# Tuning an antibody Fv against a Trm112 family protein

The starting design is an antibody Fv whose heavy chain (HC) and light chain (LC) grip neighbouring patches of a Trm112 family protein from Nitrosarchaeum sp.

Starting design: VH: EVQLQQSGVELVRAGSSVKMSCKASGYTITDHDMNWVKQRPGQGLEWIGYNWARFDDITYNEKFKGKTTLTVDKSSNTAYMQLRSLTSEDSAVYFCARVDNPYSPAAMDYWGQGTTLTVSS VL: DIQMTQIPSSLSASLGDRVSISCRASQDLYSQLNWYQQKPDGTIKLLIYFASRLYSGVPSRFSGSGSGTDYSLTISNLEQEDIATYFCQQYESSPDTFGGGTKLEIK

Target: MNKTLIDILACPIDKNHPLELYEIKEKNNVVSEGVLFCPKCSRFYPIIEEIPIMLPDELRNKEQEIEFLTNNKRNLPEKIITMANPWHL

Modelled complex:
């Protein structure tokens, strides 16, 4: 994800802007892995292979995202890992 | 103020076991993963593993998996590392270090003072 | 395991100098690299995390840079207290691995 997209991205559920960006992996000033977090509804949206997964809850893959959180327990804040919507560890 | 206070110098015989402690103060030990690092004299640092008690997550460097047991006692806010079947190769300084989740991701922001282990034949 | 090659192994410099220490990884780290300082008494402190972010309370004369496989720690305006051994650490892949260290001396 190009970091300049944070200036225009909004939560797909409640339209809140700006979102918080938590970088996990960066290469050539591009976020290859991370999280976009909505402070209004506490939803997290993973960034995987440079692509933010900005979808409604019913279109998301819970098993894949729980695995993502498990693999990144050490790389993300508690409000995402243990308390975020739509699911957490 | 976060502090990690490690147990004192250990002199032990080859073939025995030792259990060293790392007492945390200034935070709840289960909220951060506790790492252990080995430093042989004049050598670099070698990561042993961590225990993150909140998630029941104990992860070892494969090189230490049969040598080492990592535990946490929540009531005393203390982490422990047990080393078994000691040899002269285990003579080193052993550090505990917490990871600063989530503010400095996977970074060991506070370190204990180290426990010196000497294994005699 | 990710191999970390740290260069130089030792370094002698004068007060006020600028020095740089290099770490090269056997594969891309995606900025998942930290720098530590070990003082002569054995105490260890975090300096830099996520390749380039300065840890709280660390003097601004310390800086980190790099991406991919090549990373550097730079110390500007060397002071007597900077006598230490410096280590890089990667956490991209388990097990975490450290560079071999750079011993800095002031001449």
């Amino acid at each position: 994800m190009n970091k300049t997209l944070i200036d225009i991205l909004a939560c797909p559920i409640d339209k809140n802007h700006p979102l918080e960006l938590y970088e996990i992996k960066e290469k050539n000033n591009v976020v290859s892995e991370g999280v976009l977090f909505c402070p209004k509804c506490s939803r997290f949206y993973p960034i995987i292979e440079e692509i933010p997964i900005m979808l409604p809850d019913e279109l998301r893959n819970k098993e894949q995202e729980i695995e993502f959180l498990t693999n990144n327990k050490r790389n993300l804040p508690e409000k995402i890992i243990t308390m975020a919507n739509p699911w957490h560890l | 103020e976060v502090q990690l206070q490690q147990s004192g110098v250990e002199l032990v015989r080859a073939g025995s076991s030792v259990k060293m402690s790392c007492k945390a103060s200034g935070y709840t030990i289960t909220d951060h993963d506790m790492n252990w690092v080995k430093q042989r004299p004049g050598q670099g640092l070698e990561w042993i593993g961590y225990n993150w008690a909140r998630f029941d997550d104990i992860t070892y460097n494969e090189k230490f998996k049969g040598k080492t047991t990592l535990t946490v006692d929540k009531s005393s806010n203390t982490a422990y590392m047990q080393l078994r079947s000691l040899t002269s190769e285990d003579s080193a300084v052993y550090f505990c270090a917490r990871v600063d989740n989530p503010y400095s991701p996977a970074a060991m922001d506070y370190w204990g003072q180290g426990t010196t282990l000497t294994v005699s034949s | 395991d990710i191999q970390m090659t740290q260069i130089p192994s030792s370094l002698s410099a004068s007060l006020g100098d600028r020095v740089s220490i290099s770490c090269r990884a056997s594969q891309d780290l995606y900025s998942q690299l930290n720098w530590y300082q070990q003082k002569p008494d054995g105490t260890i402190k975090l300096l830099i995390y996520f390749a380039s972010r300065l840890y709280s309370g660390v003097p601004s004369r310390f800086s980190g840079s790099g991406s991919g496989t090549d990373y550097s720690l730079t110390i500007s305006n060397l002071e007597q207290e900077d006598i230490a051994t410096y280590f890089c650490q990667q956490y991209e892949s388990s097990p975490d691995t450290f560079g071999g260290g750079t011993k800095l001396e002031i001449k």

Numbering runs sequentially along each chain, and residues without an HC or LC label belong to the target. The HC surrounds helical R74 with HC D33, N35, Y50 and W52, while HC D57 and R54 form salt bridges with K73 and E78. The LC lies along the strand from E23 to K27, using aromatic packing, backbone hydrogen bonds and salt bridges.

All structures and binding effects here are predicted by computation, not measured in a laboratory. Each variant is built on and compared with the incumbent, the best design so far.

## 1. HC N101P and LC E92N

HC N101 in CDR-H3 only grazes K73 and R74, while LC E92 in CDR-L3 forms a salt bridge with K25. What do proline and a neutral amide do here?

Result: The pair is expected to enhance affinity and becomes the incumbent. HC P101 packs against R74, while LC N92 gives up the salt bridge. LC S31 and S67 gain hydrogen bonds to E26 and N28, and LC F50 reaches K25. Closer packing may outweigh the lost charge pair, though neither swap is tested alone.

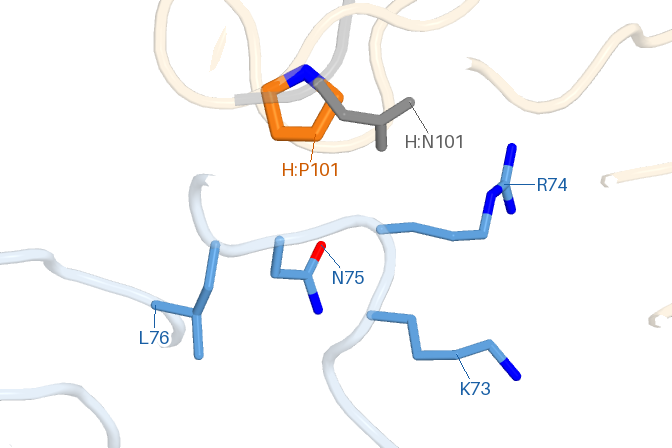
HC N101P beside K73, R74, N75 and L76, with the old side chain gray, the new one orange and target residues blue. These views use one predicted model apiece and draw its polar contacts as dashes; the description keeps to bonds found in a majority of the models.

## 2. HC Y50K and HC P102A

HC Y50 in CDR-H2 rests against R74, and HC P102 in CDR-H3 against P77. How do lysine and alanine compare?

Result: Together they are expected to reduce affinity sharply. HC K50 still touches R74 but brings a positive charge close to it, and HC A102 has no lasting contact. HC D57 gains a salt bridge to R74, while HC N35 loses its hydrogen bond there. Charge repulsion is a plausible cause.

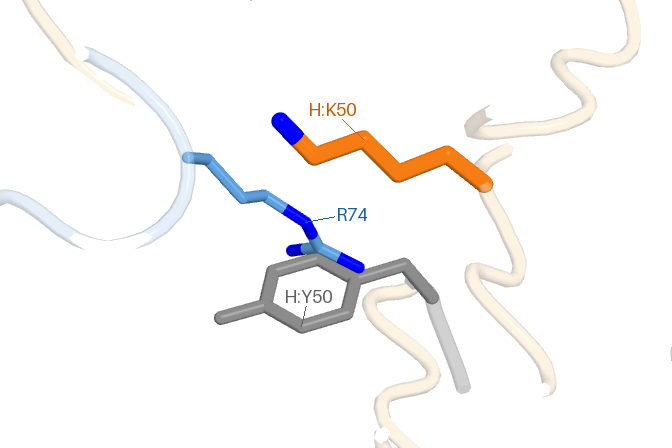
HC Y50K with target R74.

## 3. HC D33R and HC P105R

HC D33 in CDR-H1 forms a salt bridge with R74, and HC P105 in CDR-H3 packs against N75. What follows when both become arginine?

Result: This variant is expected to hurt badly. HC R33 hydrogen-bonds to the R74 backbone but puts like charges together, and HC R105 only brushes R74. LC D96 picks up a salt bridge to R74, yet HC N35 and Y50 lose hold of it. The pocket probably suits an arginine less well once it turns positive itself.

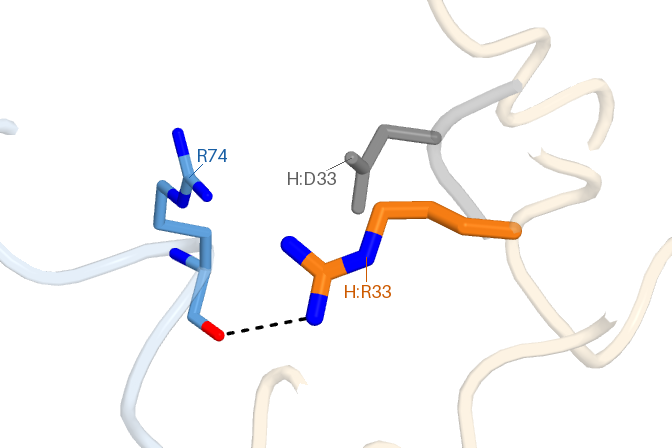
HC D33R with target R74.

## 4. LC Y30K and LC S31Y

In CDR-L1, LC Y30 packs against K25 and K27, and both it and LC S31 hydrogen-bond to the E26 backbone. What if they become lysine and tyrosine?

Result: A large reduction in affinity is expected. The variant cannot be placed reliably on the target, so its contacts are unknown. A lysine between two target lysines could be repelled, and tyrosine could crowd the backbone pairing.

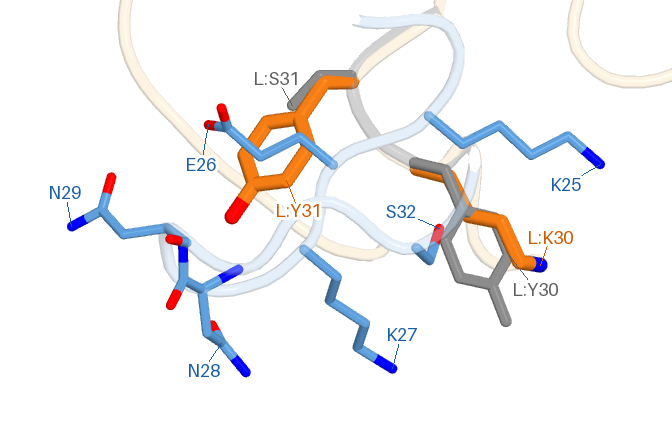
LC Y30K and LC S31Y, laid onto the earlier design's pose, with the target stretch K25 to N29 and S32.

## 5. HC R54K

HC R54 in CDR-H2 packs against E78 and forms a salt bridge with it. How does lysine compare?

Result: Affinity is expected to stay about the same, and the incumbent stands. HC K54 keeps the salt bridge, suggesting that either positive side chain serves.

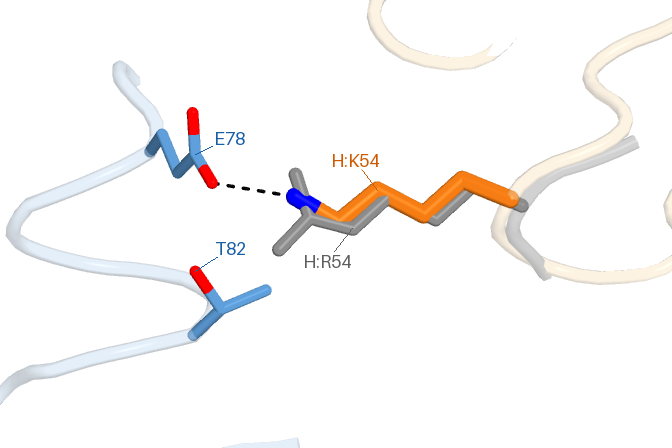
HC R54K with target E78 and T82.

## 6. HC F55Q and LC N92Q

HC F55 in CDR-H2 lies against K73, I81, T82 and L89, while LC N92 hardly meets K25. What does glutamine do at both positions?

Result: The swaps are expected to hurt greatly. HC Q55 merely grazes K73, and LC Q92 remains marginal. The salt bridge from HC D57 to K73 goes, as do hydrogen bonds from HC N35 and A106 to R74, although HC P105 gains contact there. A flexible amide probably cannot replace the ring on this largely nonpolar patch.

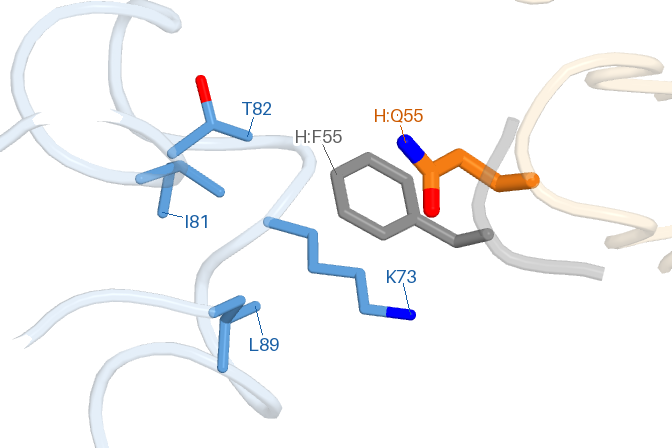
HC F55Q with target K73, I81, T82 and L89.

## 7. LC S31N and LC Y91T

LC S31 hydrogen-bonds to the E26 backbone, and LC Y91 in CDR-L3 lightly touches N75. How do asparagine and threonine fare?

Result: They are expected to reduce affinity. LC N31 packs against E26 without the hydrogen bonds, and LC T91 has no stable contact. LC Q32 and F50 also slip off K25. Serine's small hydroxyl side chain may fit the strand edge better, though losing the tyrosine could also matter.

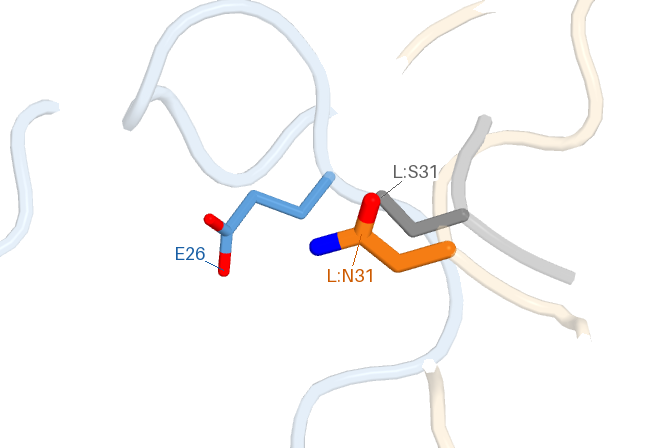
LC S31N with target E26.

## 8. LC Q32N and LC F50K

LC Q32 hydrogen-bonds to the I24 backbone and packs against K25, while LC F50 in CDR-L2 covers E23 through E26. What happens with a shorter amide and a lysine?

Result: Affinity is expected to fall steeply. Both new residues hydrogen-bond to the strand's backbone, but their packing disappears, and hydrogen bonds from LC S31, LC S67 and HC A106 are lost. Polar contacts seem a poor substitute for broad coverage of this strand.

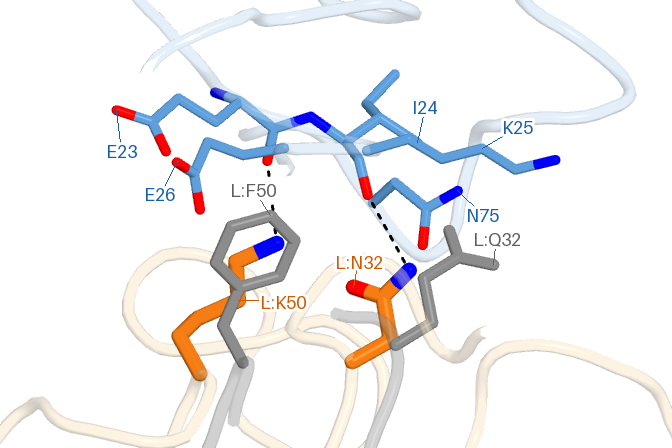
LC F50K and LC Q32N with target E23 to E26 and N75.

## 9. HC V99L

HC V99 in CDR-H3 just reaches R74. What does a longer hydrophobic side chain do?

Result: This swap is expected to help, giving a new incumbent. HC L99 packs against R74, although HC F55 loses contact with I81. Leucine's extra reach likely fills space beside the arginine, and here the gain belongs to a single swap.

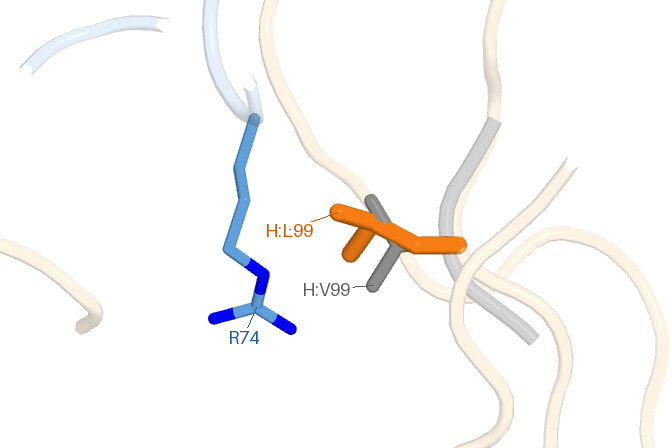
HC V99L with target R74.

## 10. HC I29V

HC I29 in CDR-H1 makes no consistent contact with the target. What comes of trimming it to valine?

Result: No real change in affinity is expected, so the swap is not kept. HC V29 also stays clear of the target, which probably explains the indifference.

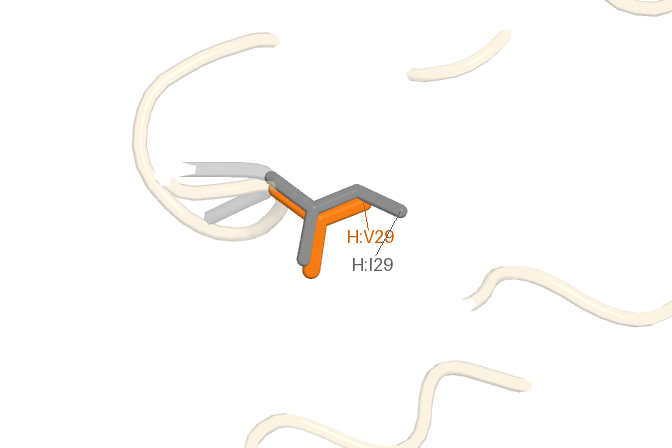
HC I29V, with no target residue near enough to draw.

## 11. HC P102W

In the incumbent, HC P102 only skims P77 and E78. What does a bulky tryptophan do there?

Result: The expected effect is neutral, and the incumbent remains. HC W102 packs against P77 and K79, while LC S31 loses its backbone-to-backbone hydrogen bond with E26. The gain and loss may offset each other.

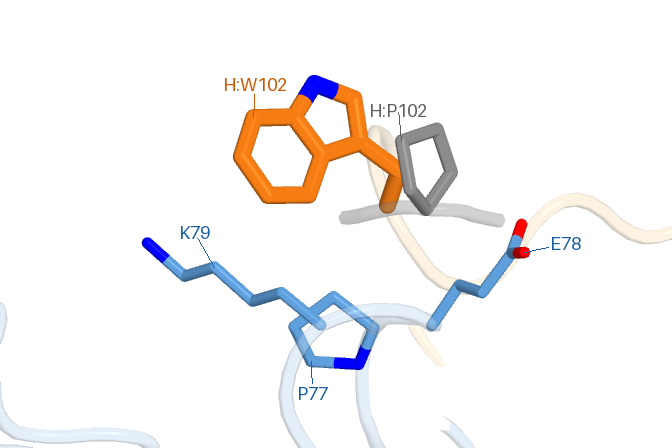
HC P102W with target P77, E78 and K79.

## 12. HC D33Y and LC S31Y

HC D33 pairs with the charge of R74, and LC S31 hydrogen-bonds to the E26 backbone. How does tyrosine serve in both places?

Result: This combination is expected to reduce affinity severely. HC Y33 packs against K73 and R74, and LC Y31 against E26, but the original polar bonds vanish. HC N35 and W52 release R74, which gains a salt bridge to LC D96. Bulk apparently cannot replace these specific bonds, consistent with the other variants at both positions.

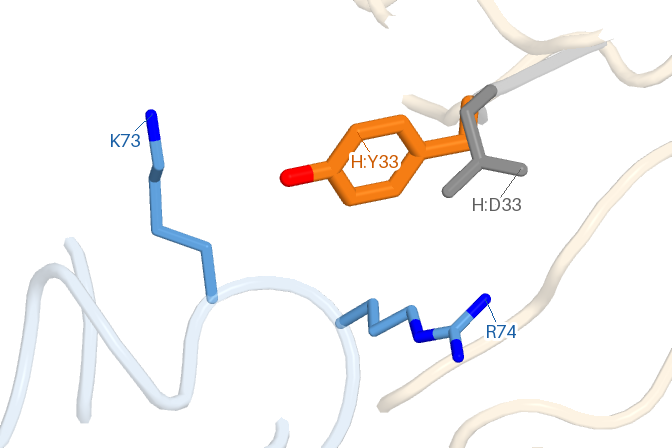
HC D33Y with target K73 and R74.

## 13. HC P102D and LC S94N

HC P102 sits loosely by P77 and E78, and LC S94 in CDR-L3 has no regular target contact. What do aspartate and asparagine bring?

Result: The pair is expected to enhance affinity and takes over as incumbent. HC D102 packs against P77 and hydrogen-bonds to the E78 backbone, despite that glutamate's like charge. HC P105 packs against N75, while LC N94 stays off the target. The backbone bond may supply what tryptophan's packing does not, but the two swaps are not separated.

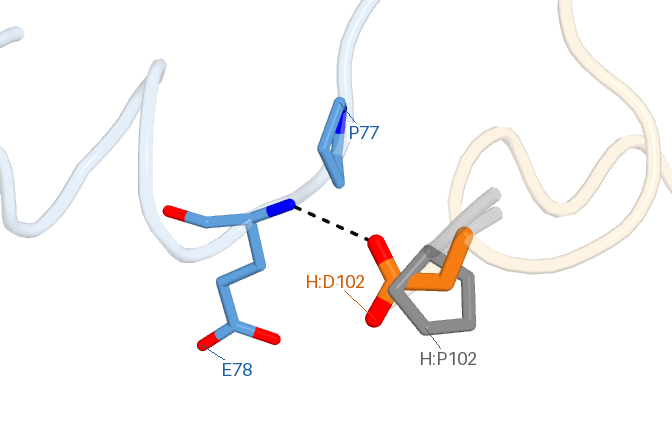
HC P102D with target P77 and E78.

## 14. HC A106G

HC A106 in CDR-H3 forms a backbone-to-backbone hydrogen bond with R74. What happens without its methyl group?

Result: Affinity is expected to be essentially unchanged, and alanine stays. HC G106 keeps the bond, which needs no side chain, though HC D57 loses its packing against K73.

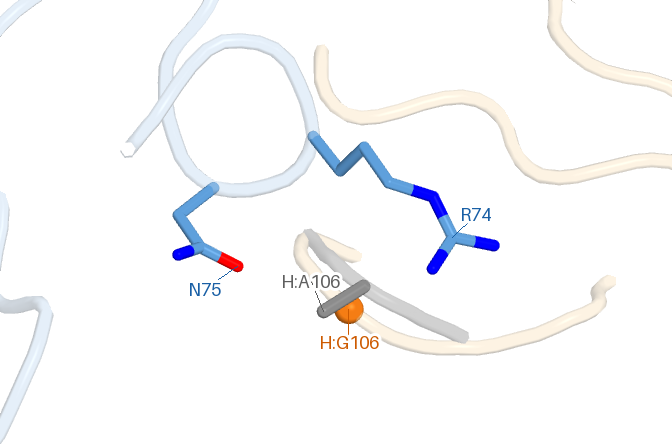
HC A106G with target R74 and N75.

## 15. HC R54K and LC N92P

HC R54 forms a salt bridge with E78, and LC N92 makes only glancing contact with K25. How do lysine and proline fare together?

Result: These swaps are expected to hurt, so the incumbent holds. HC K54 keeps the salt bridge, LC P92 has no steady contact, and HC P105 comes off N75. Since HC R54K alone is neutral in an earlier background, proline is the likelier cause, perhaps by constraining CDR-L3.

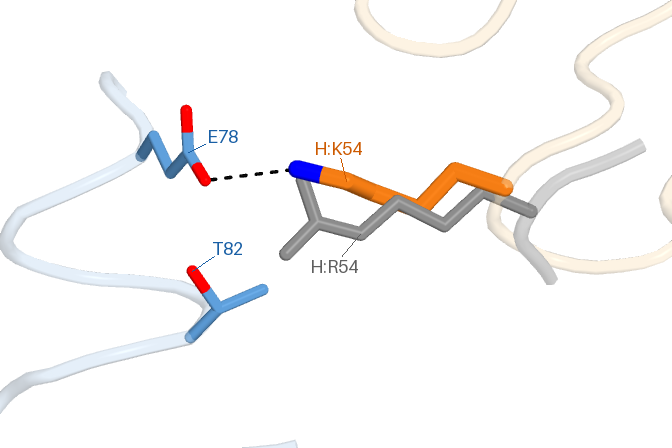
HC R54K with target E78 and T82.

## The final design and what the target wants

The best design is variant 13, which carries HC V99L, N101P and P102D with LC E92N and S94N. It has a confidently modelled interface and is expected to enhance affinity greatly over the start.

Final design: VH: EVQLQQSGVELVRAGSSVKMSCKASGYTITDHDMNWVKQRPGQGLEWIGYNWARFDDITYNEKFKGKTTLTVDKSSNTAYMQLRSLTSEDSAVYFCARLDPDYSPAAMDYWGQGTTLTVSS VL: DIQMTQIPSSLSASLGDRVSISCRASQDLYSQLNWYQQKPDGTIKLLIYFASRLYSGVPSRFSGSGSGTDYSLTISNLEQEDIATYFCQQYNSNPDTFGGGTKLEIK

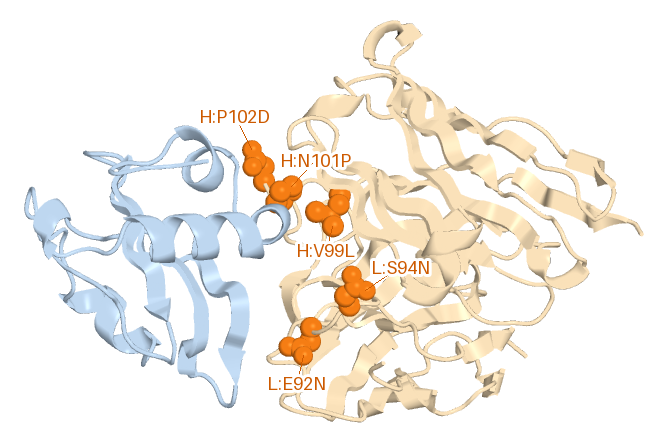
The whole final complex, with the target pale blue, the binder pale orange and side chains that differ from the start as orange spheres.

The predictions favor a snug pocket around R74: an acid at HC 33, a hydrogen-bonding amide at HC 35, aromatics at HC 50 and 52, and nonpolar packing from HC L99 and P101. Nearby they favor an aromatic at HC 55, an acid at HC 57 facing K73, and either arginine or lysine at HC 54 facing E78. Aspartate at HC 102 suits the E78 backbone, and HC 106 accepts alanine or glycine.

Along the target strand, they favor aromatics at LC 30 and 50, with LC S31 and Q32 bonding to the backbone. LC D28 and R53 supply flanking salt bridges to K27 and E23, whereas the bridge to K25 appears dispensable.

The things to avoid, all inferred from paired swaps, are positive charge beside R74, polar replacements for the packing aromatics, larger residues at LC 31 and proline at LC 92.